# Minibinder variants against a Fructobacillus tropaeoli DUF536 domain-containing protein

Target sequence: MLCYIDVMDNKKINNDIKFKNLTELGLYIGISRQTASNRLKIRGWKGRLSFTSDELELLKGNTKQNVNVNDRQLLIALNKQIEAQNETIKSLNEQLINSQKLQLMSQQHAEQLTNELHDLKKIEAPKQGFWARMFGKQK

Starting binder: PSVEEMERELERLYREAARLLAARARHSVILRVLIRIAELELALLFRYVERGDNGKVREQMRTMKAFNRAAKRIIKRFQRELREALQ

Modelled complex:
């Protein structure tokens, strides 16, 4: 899947799928790098890294003997770990957004209280003489 | 960058994350470092796969699993801290 993404980024590519190396080719079709190298050599494709879907099926061999259980288990574990890592990156980014949003809200609230306190200090300056006369007559 | 440079940077980032967590740095500072770790771990995994080093691939996957568990715990802690700060 990863080498497929890289191939999609290459301009002017026909239906061929390009790989950076034999490791990517092997991962894509489910065989070891060494098996991929041997199969390319047998077919006279040594050094080639661009293939059609049909050619990739030929490289798989389509026989039960070409599937190594340990290689298959490694590929399954590898794909699972890549997916898990992407989920972790997504979760960390979501938490980053949440933490920044709540921090900003707290800062805005603190600024409002500071401004309200500042405004109240302006009002208190005439307090003793002014209020005593205002409210002393009313009582 | 070379695999060796990436390995050194990853180790530096692990140490930086540990220091920031111990210092109770701001969530955003810690989370940005954790995101860089996660991305670099994935990039290293691909580099080990490219060169066919299956031993390093398996070791790196074990490290990534441990990191993912730690990241999940840190996220839960940060969620609790945000809830408490709003009360």
């Amino acid at each position: 899947m990863l080498c497929y993404i890289d191939v999609m980024d290459n301009k002017k590519i026909n239906n061929d799928i390009k790989f950076k190396n034999l490791t990517e080719l092997g991962l894509y079709i489910g065989i070891s790098r060494q098996t991929a190298s041997n199969r390319l050599k047998i077919r006279g494709w040594k050094g080639r890294l661009s293939f059609t879907s049909d050619e990739l099926e030929l490289l798989k061999g389509n026989t039960k003997q070409n599937v190594n259980v340990n290689d298959r288990q490694l590929l399954i574990a590898l794909n699972k770990q890549i997916e898990a890592q992407n989920e972790t990156i997504k979760s960390l980014n979501e938490q980053l957004i949440n933490s920044q949003k709540l921090q900003l809200m707290s800062q805005q609230h603190a600024e409002q209280l500071t401004n309200e306190l500042h405004d109240l200090k302006k009002i208190e300056a005439p307090k003793q003489g002014f209020w005593a006369r205002m409210f002393g007559k009313q009582k | 960058p070379s695999v060796e440079e990436m390995e050194r940077e990853l180790e530096r980032l692990y140490r930086e994350a540990a220091r920031l967590l111990a210092a109770r740095a701001r969530h955003s500072v810690i989370l940005r470092v954790l995101i860089r770790i996660a991305e670099l771990e994935l990039a290293l995994l691909f580099r080990y796969v490219e060169r066919g080093d299956n031993g390093k691939v398996r070791e790196q996957m074990r490290t990534m699993k441990a990191f993912n568990r730690a990241a999940k715990r840190i996220i839960k802690r940060f969620q609790r801290e945000l809830r408490e700060a709003l009360q």

All structures and binding outcomes here are computed, not measured.

## Variant 1

Q: The binder's asparagine 54 goes to histidine and arginine 58 to glutamine, both in helix 3 and without steady target contact. Does this hurt binding?

A: No, it is predicted to be essentially neutral, so the starting design remains the current lead. The pose shifts, but His54 finds no partner and Gln58 only grazes target Leu96.

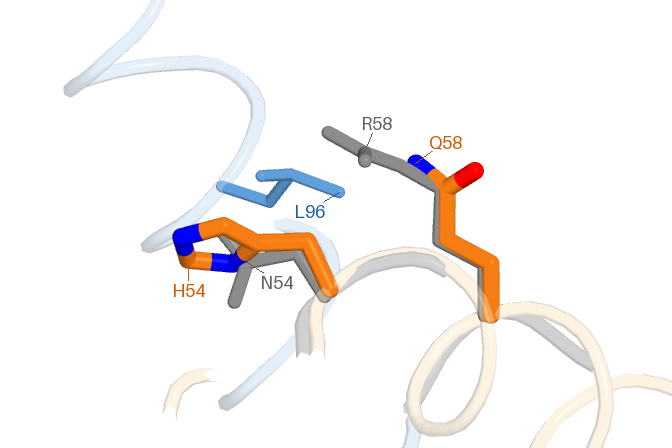
Arginine 58 to glutamine and asparagine 54 to histidine with target Leu96; close-ups show old side chains gray, new ones orange and target residues blue. Throughout, dashed lines are the polar contacts of just the one model drawn; the text follows the consensus of the predictions, so the two can differ.

## Variant 2

Q: Methionine 61 and leucine 82, in helix 3, have no regular target partners. What should changing them to isoleucine and aspartate, respectively, do?

A: It is expected to enhance binding, and this becomes the current lead. In a shifted pose, Ile61 rests against target Ala77, Leu78 and Gln81, while Asp82 hydrogen-bonds to target Gln95 and Ser99 and meets Leu102. Binder Ile35 also reaches target Leu96, and binder Asn68 bonds to target Gln81. Matching nonpolar and polar patches may help, though neither mutation is tested alone.

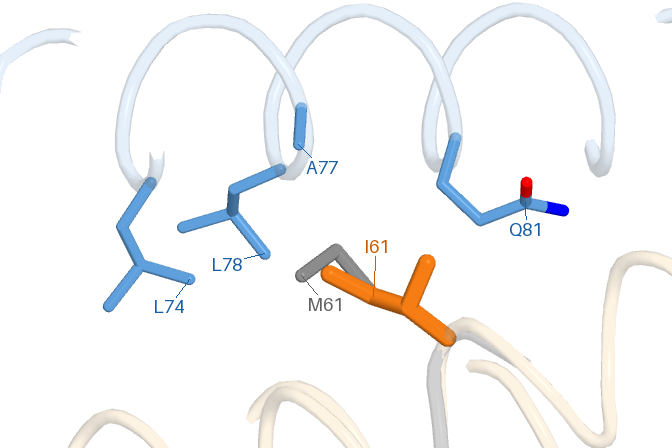
Methionine 61 to isoleucine with target Leu74, Ala77, Leu78 and Gln81.

## Variant 3

Q: Glutamate 11, uninvolved in helix 1, goes to aspartate. Alanine 38, in helix 2, goes to valine; it touches target Ile89 and its backbone hydrogen-bonds to target Gln85. Does the binder's hold loosen?

A: Yes, the predicted hold is greatly reduced, and the pair is dropped. No reliable pose emerges. Branched valine may crowd a close approach between helices, although Asp11 could contribute.

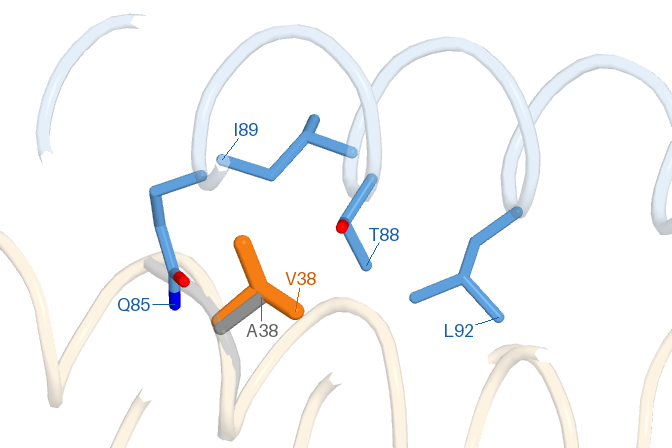
Alanine 38 to valine with target Gln85, Thr88, Ile89 and Leu92.

## Variant 4

Q: Loop residue Arg26 lies against target Gln103, and Ser28 in helix 2 brushes target Leu96, Gln100 and Gln103. What would you expect from arginine 26 to proline with serine 28 to proline?

A: Stronger predicted binding, making this the current lead. The pose shifts: Pro26 leaves the interface, Pro28 sits against target Ser99, Gln100 and Gln103, and binder Asn68 loses its bond to target Gln81. Rigid prolines may steady the start of helix 2.

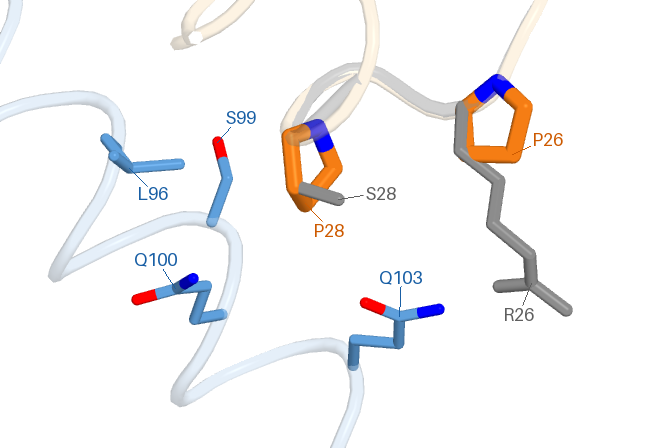
Serine 28 to proline and arginine 26 to proline with target Leu96, Ser99, Gln100 and Gln103.

## Variant 5

Q: Alanine 38, beside target Gln85 and Ile89, goes to tyrosine, and alanine 85, free of contacts in helix 3, to glutamine. Is binding diminished?

A: Yes, sharply in the prediction, so the current lead stays. Tyr38 touches the same residues without the backbone hydrogen bond, and binder Gln85 reaches target Leu102. As the pose shifts, binder Glu41 loses its bond to target Gln85, and binder Leu42 leaves target Ile82. The large ring may wedge the helices apart.

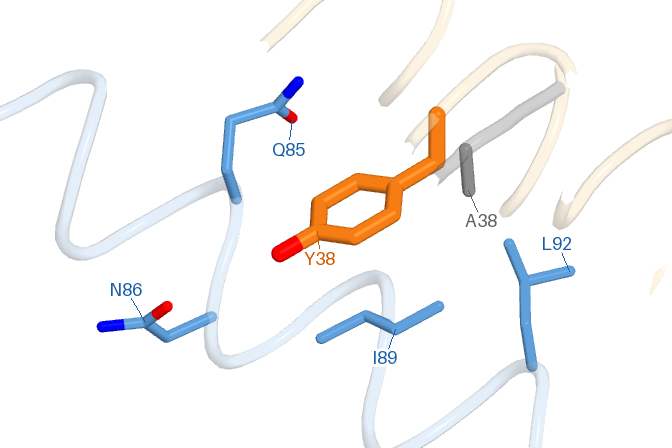
Alanine 38 to tyrosine with target Gln85, Asn86, Ile89 and Leu92.

## Variant 6

Q: Tyrosine 14 goes to asparagine and glutamate 16 to leucine, both in helix 1 and off the interface. Is binding strengthened, weakened or preserved?

A: Strengthened, by the computed estimate, and both mutations join the current lead. Neither new residue engages the target, so contacts do not explain the gain.

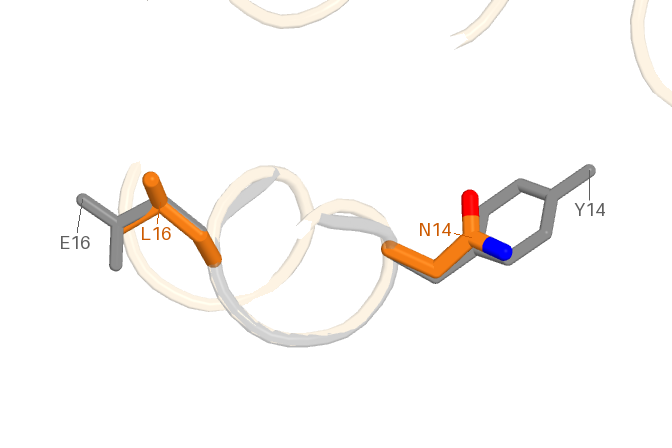
Tyrosine 14 to asparagine and glutamate 16 to leucine, with no target residue close enough to draw.

## Variant 7

Q: Phenylalanine 46, in helix 2 against target Ile82, goes to methionine. Alanine 71, in helix 3 and skimming target Thr88 and Leu92, goes to valine. Does binding suffer?

A: No, the predicted effect is about neutral, and neither is kept. Met46 still meets Ile82, and Val71 fits more closely against its neighbors. Binder Ile35 and Phe78 lose target Leu96 and Gln95, respectively, perhaps offsetting that.

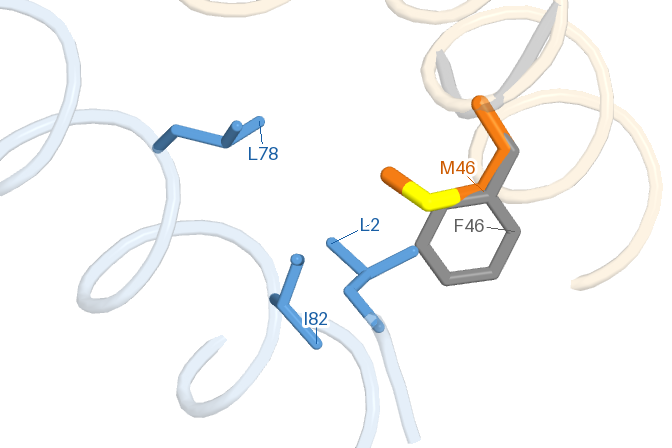
Phenylalanine 46 to methionine with target Leu2, Leu78 and Ile82.

## Variant 8

Q: Proline 28 rests on target Ser99 and Gln100, and alanine 38 on target Gln85 and Ile89. What is the effect of changing them to asparagine and arginine, respectively?

A: Binding is expected to fall steeply, and both are discarded. No dependable complex is modelled. Long, charged arginine probably fits badly where alanine sat, but losing proline may matter too.

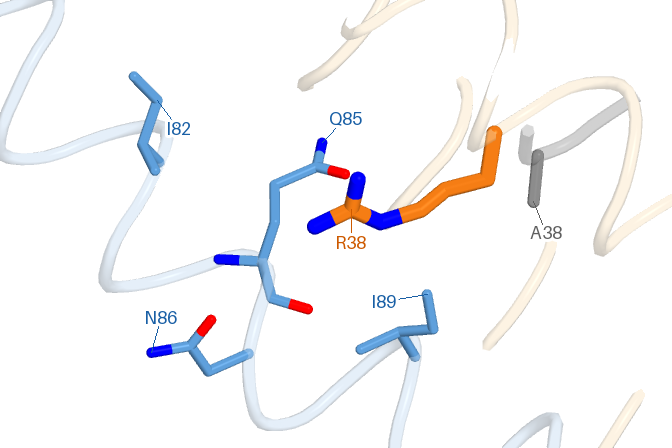
Alanine 38 to arginine with target Ile82, Gln85, Asn86 and Ile89.

## Variant 9

Q: Asparagine 54, now against target Leu74, goes to aspartate. Isoleucine 61, on target Ala77, Leu78 and Gln81, returns to methionine. Is the hold reduced?

A: No, the predicted hold is about the same, and the current lead stands. Asp54 only skims Leu74, while Met61 keeps all of isoleucine's partners. Either hydrophobic side chain apparently suits this patch.

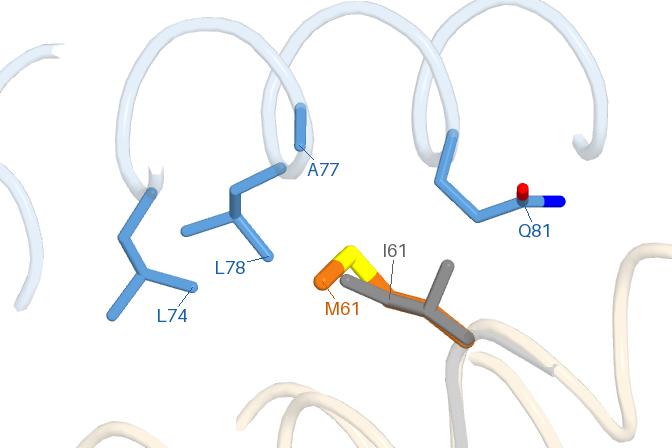
Isoleucine 61 to methionine with target Leu74, Ala77, Leu78 and Gln81.

## Variant 10

Q: Lysine 65, in helix 3 and grazing target Gln81, goes to alanine. Aspartate 82, bonded to target Gln95 and Ser99 and touching Leu102, goes to arginine. What happens to binding?

A: It is predicted to weaken greatly, so neither is adopted. Ala65 still grazes Gln81, and Arg82 keeps those hydrogen bonds and adds target Asn98. Binder Pro28 and Phe78 lose target Gln100 and Gln95, though binder Gln79 gains Gln95. These small changes hardly explain the drop; arginine's bulk or the altered charges might.

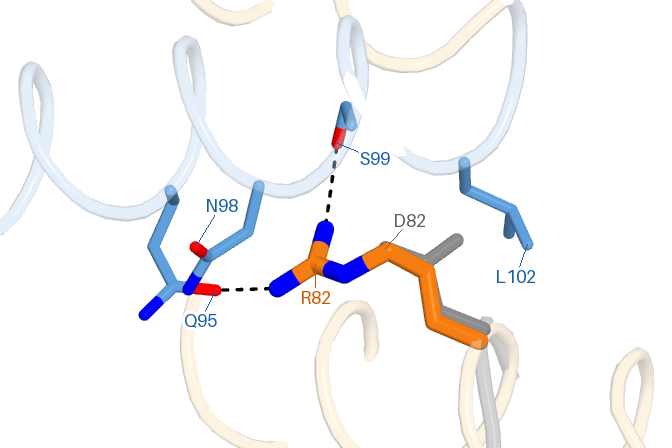
Aspartate 82 to arginine with target Gln95, Asn98, Ser99 and Leu102.

## Variant 11

Q: Leucine 31, in helix 2 on target Gln95 and Leu96, goes to phenylalanine. Phenylalanine 78, in helix 3 on target Gln95, goes to methionine. Is binding diminished?

A: No, it is predicted to stay level, and the current lead is unchanged. Phe31 extends to target Leu92 and Ser99, but Met78 loses contact and binder Asp82 loses its Gln95 bond. Gains and losses may cancel.

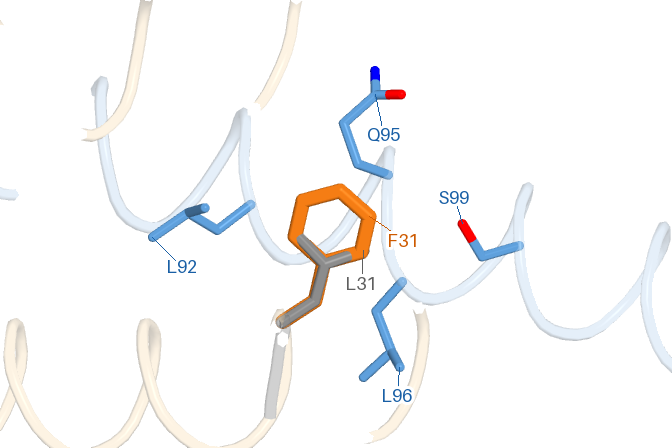
Leucine 31 to phenylalanine with target Leu92, Gln95, Leu96 and Ser99.

## Variant 12

Q: In helix 3, alanine 71, just reaching target Thr88 and Leu92, goes to threonine. Isoleucine 75, on target Ser91, Leu92 and Gln95, goes to alanine. What is your estimate for binding?

A: Preserved, by this prediction, and neither is carried forward. Thr71 leans on Leu92, Ala75 merely brushes Gln95, and binder Phe78 loses Gln95. Threonine may partly replace the lost packing.

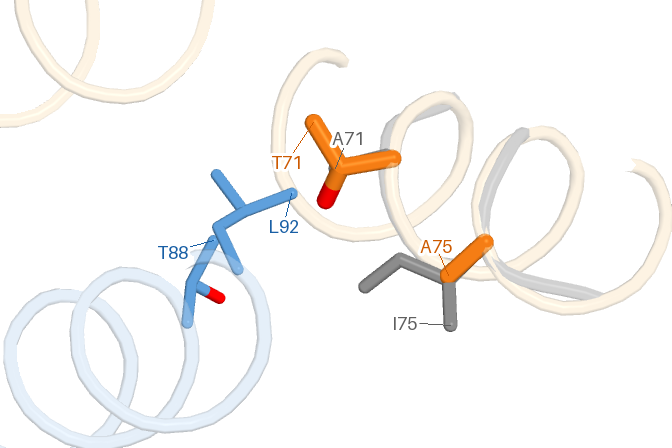
Isoleucine 75 to alanine and alanine 71 to threonine with target Thr88 and Leu92.

## Variant 13

Q: Alanine 43 in helix 2 goes to lysine, and glutamate 59 in helix 3 to isoleucine. Neither steadily touches the target. Does this hurt binding?

A: No, it is modelled as essentially neutral, and the current lead stays. Both remain outside the interface, which probably explains the tolerance.

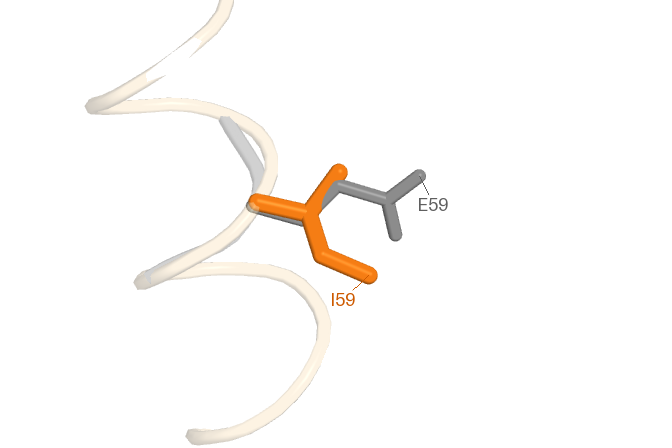
Glutamate 59 to isoleucine, with no target residue near enough to show.

## Variant 14

Q: Phenylalanine 46, on target Ile82, goes to methionine, and glycine 52, a loop residue without target contacts, to threonine. What effect is expected?

A: A large predicted loss, and the pair is rejected. No trustworthy pose remains. Since Met46 is tolerated in variant 7, suspicion falls on Thr52: the turn between helices 2 and 3 may need glycine's backbone freedom.

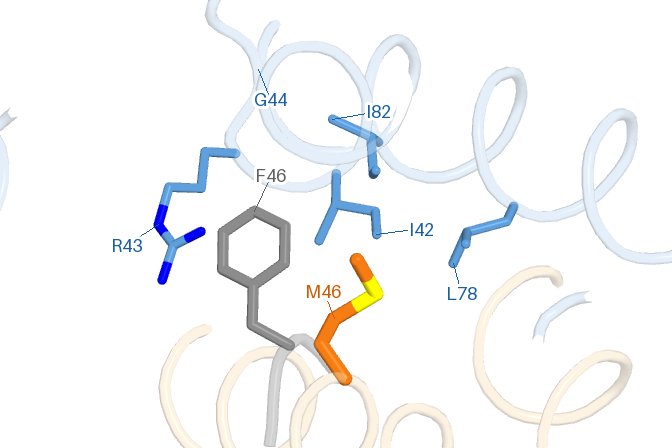
Phenylalanine 46 to methionine with target Ile42, Arg43, Gly44, Leu78 and Ile82.

## Variant 15

Q: Proline 28, on target Ser99 and Gln100, goes to leucine. Isoleucine 35, in helix 2 on target Leu92, Asn93 and Leu96, goes to methionine. Does the hold slacken?

A: Yes, the predicted hold is much weaker, and neither is retained. Leu28 adds target Leu96, but Met35 trades it for Ile89, and binder Arg32 loses it too. Lost rigidity or rearranged packing could be responsible.

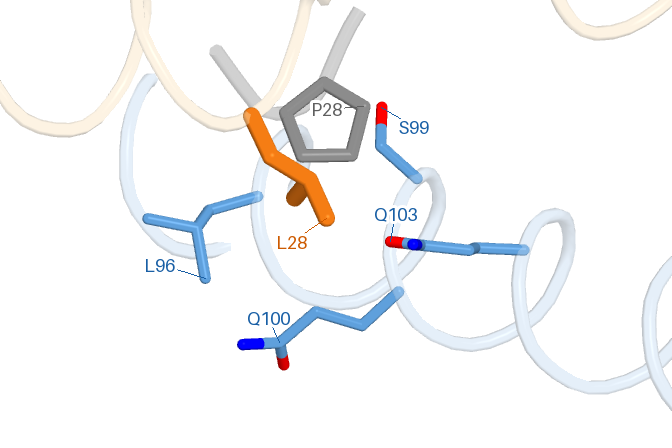
Proline 28 to leucine with target Leu96, Ser99, Gln100 and Gln103.

## Variant 16

Q: Phenylalanine 78, on target Gln95, goes to leucine, and aspartate 82, bonded to target Gln95 and Ser99, to asparagine. What would that do to binding?

A: Next to nothing, as predicted, so the current lead stands. Leu78 barely reaches Gln95, Asn82 keeps only target Leu102, and binder Pro28 gains target Leu96. Aspartate's hydrogen bonds therefore seem dispensable here.

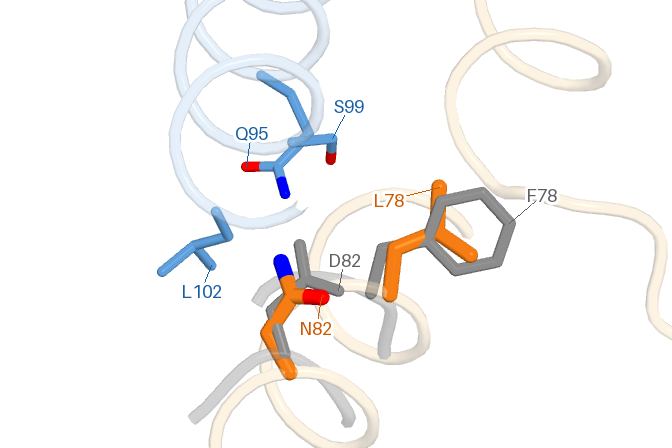
Aspartate 82 to asparagine and phenylalanine 78 to leucine with target Gln95, Ser99 and Leu102.

## Variant 17

Q: Proline 28, on target Ser99 and Gln100, and lysine 65, skimming target Gln81, both go to glutamate. Is binding diminished?

A: Yes, severely in the prediction, and both are dropped. The binder docks differently, with Glu28 on target Asn70 and Leu74, and Glu65 on target Ile89. Losing proline or reversing the charge at 65 may disfavor the earlier pose.

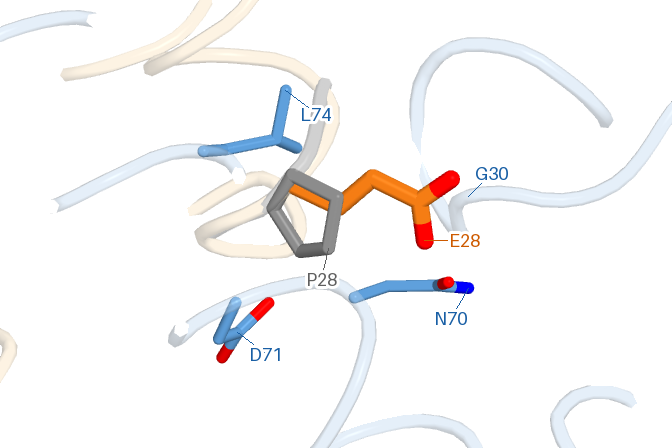
Proline 28 to glutamate with target Gly30, Asn70, Asp71 and Leu74.

## Variant 18

Q: Arginine 58, now on target Leu74, and lysine 65, at the edge of target Gln81, both go to glutamate. Is binding strengthened, weakened or preserved?

A: Greatly weakened, by the computed estimate, so the current lead stays. No convincing pose appears. The charge reversals may repel target Asp71 or destabilize helix 3.

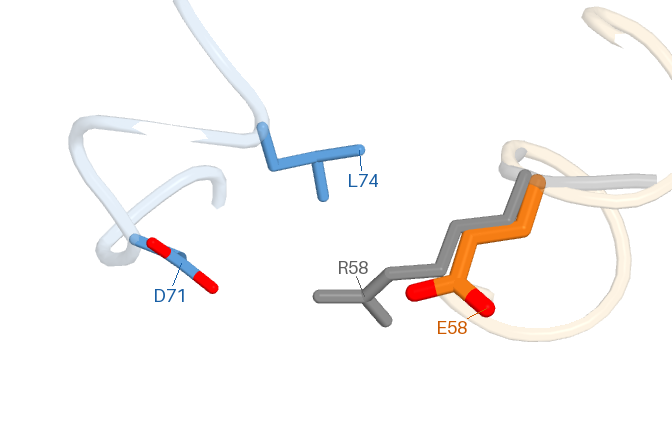
Arginine 58 to glutamate with target Asp71 and Leu74.

## What the target wants

The best design combines variants 2, 4 and 6, and is predicted to bind far better than the start, with a confidently modelled interface.

Final binder: PSVEEMERELERLNRLAARLLAARAPHPVILRVLIRIAELELALLFRYVERGDNGKVREQIRTMKAFNRAAKRIIKRFQREDREALQ

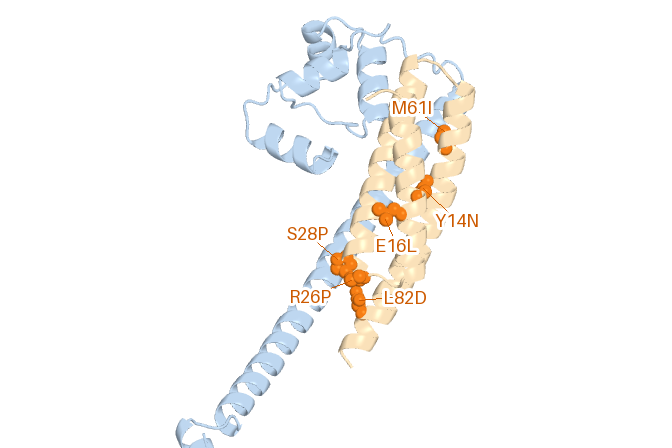
The final complex, with target pale blue, binder pale orange and side chains changed from the start as orange spheres.

The predictions favor hydrophobic side chains from binder helices 2 and 3 along the target's helix. Binder Leu42, Leu45, Phe46, Val49 and Ile61 cover the patch around target Leu78 and Ile82. Binder Leu31, Leu34, Ile35, Phe67 and Ile75 cover the one around target Leu92 and Leu96. Between them, binder Glu41, Asn68 and the Ala38 backbone hydrogen-bond to target Gln85. Binder Asp82 supplies a polar partner for target Gln95 and Ser99, though asparagine is tolerated.

The predictions also favor small alanine at binder position 38, proline at 28, glycine at 52 and lysine at 65. Every variant replacing one of these fares far worse, although always alongside another mutation. They argue especially against bulk at 38 and acidic residues at 58 and 65 together, with caution over arginine at 82 and methionine at 35.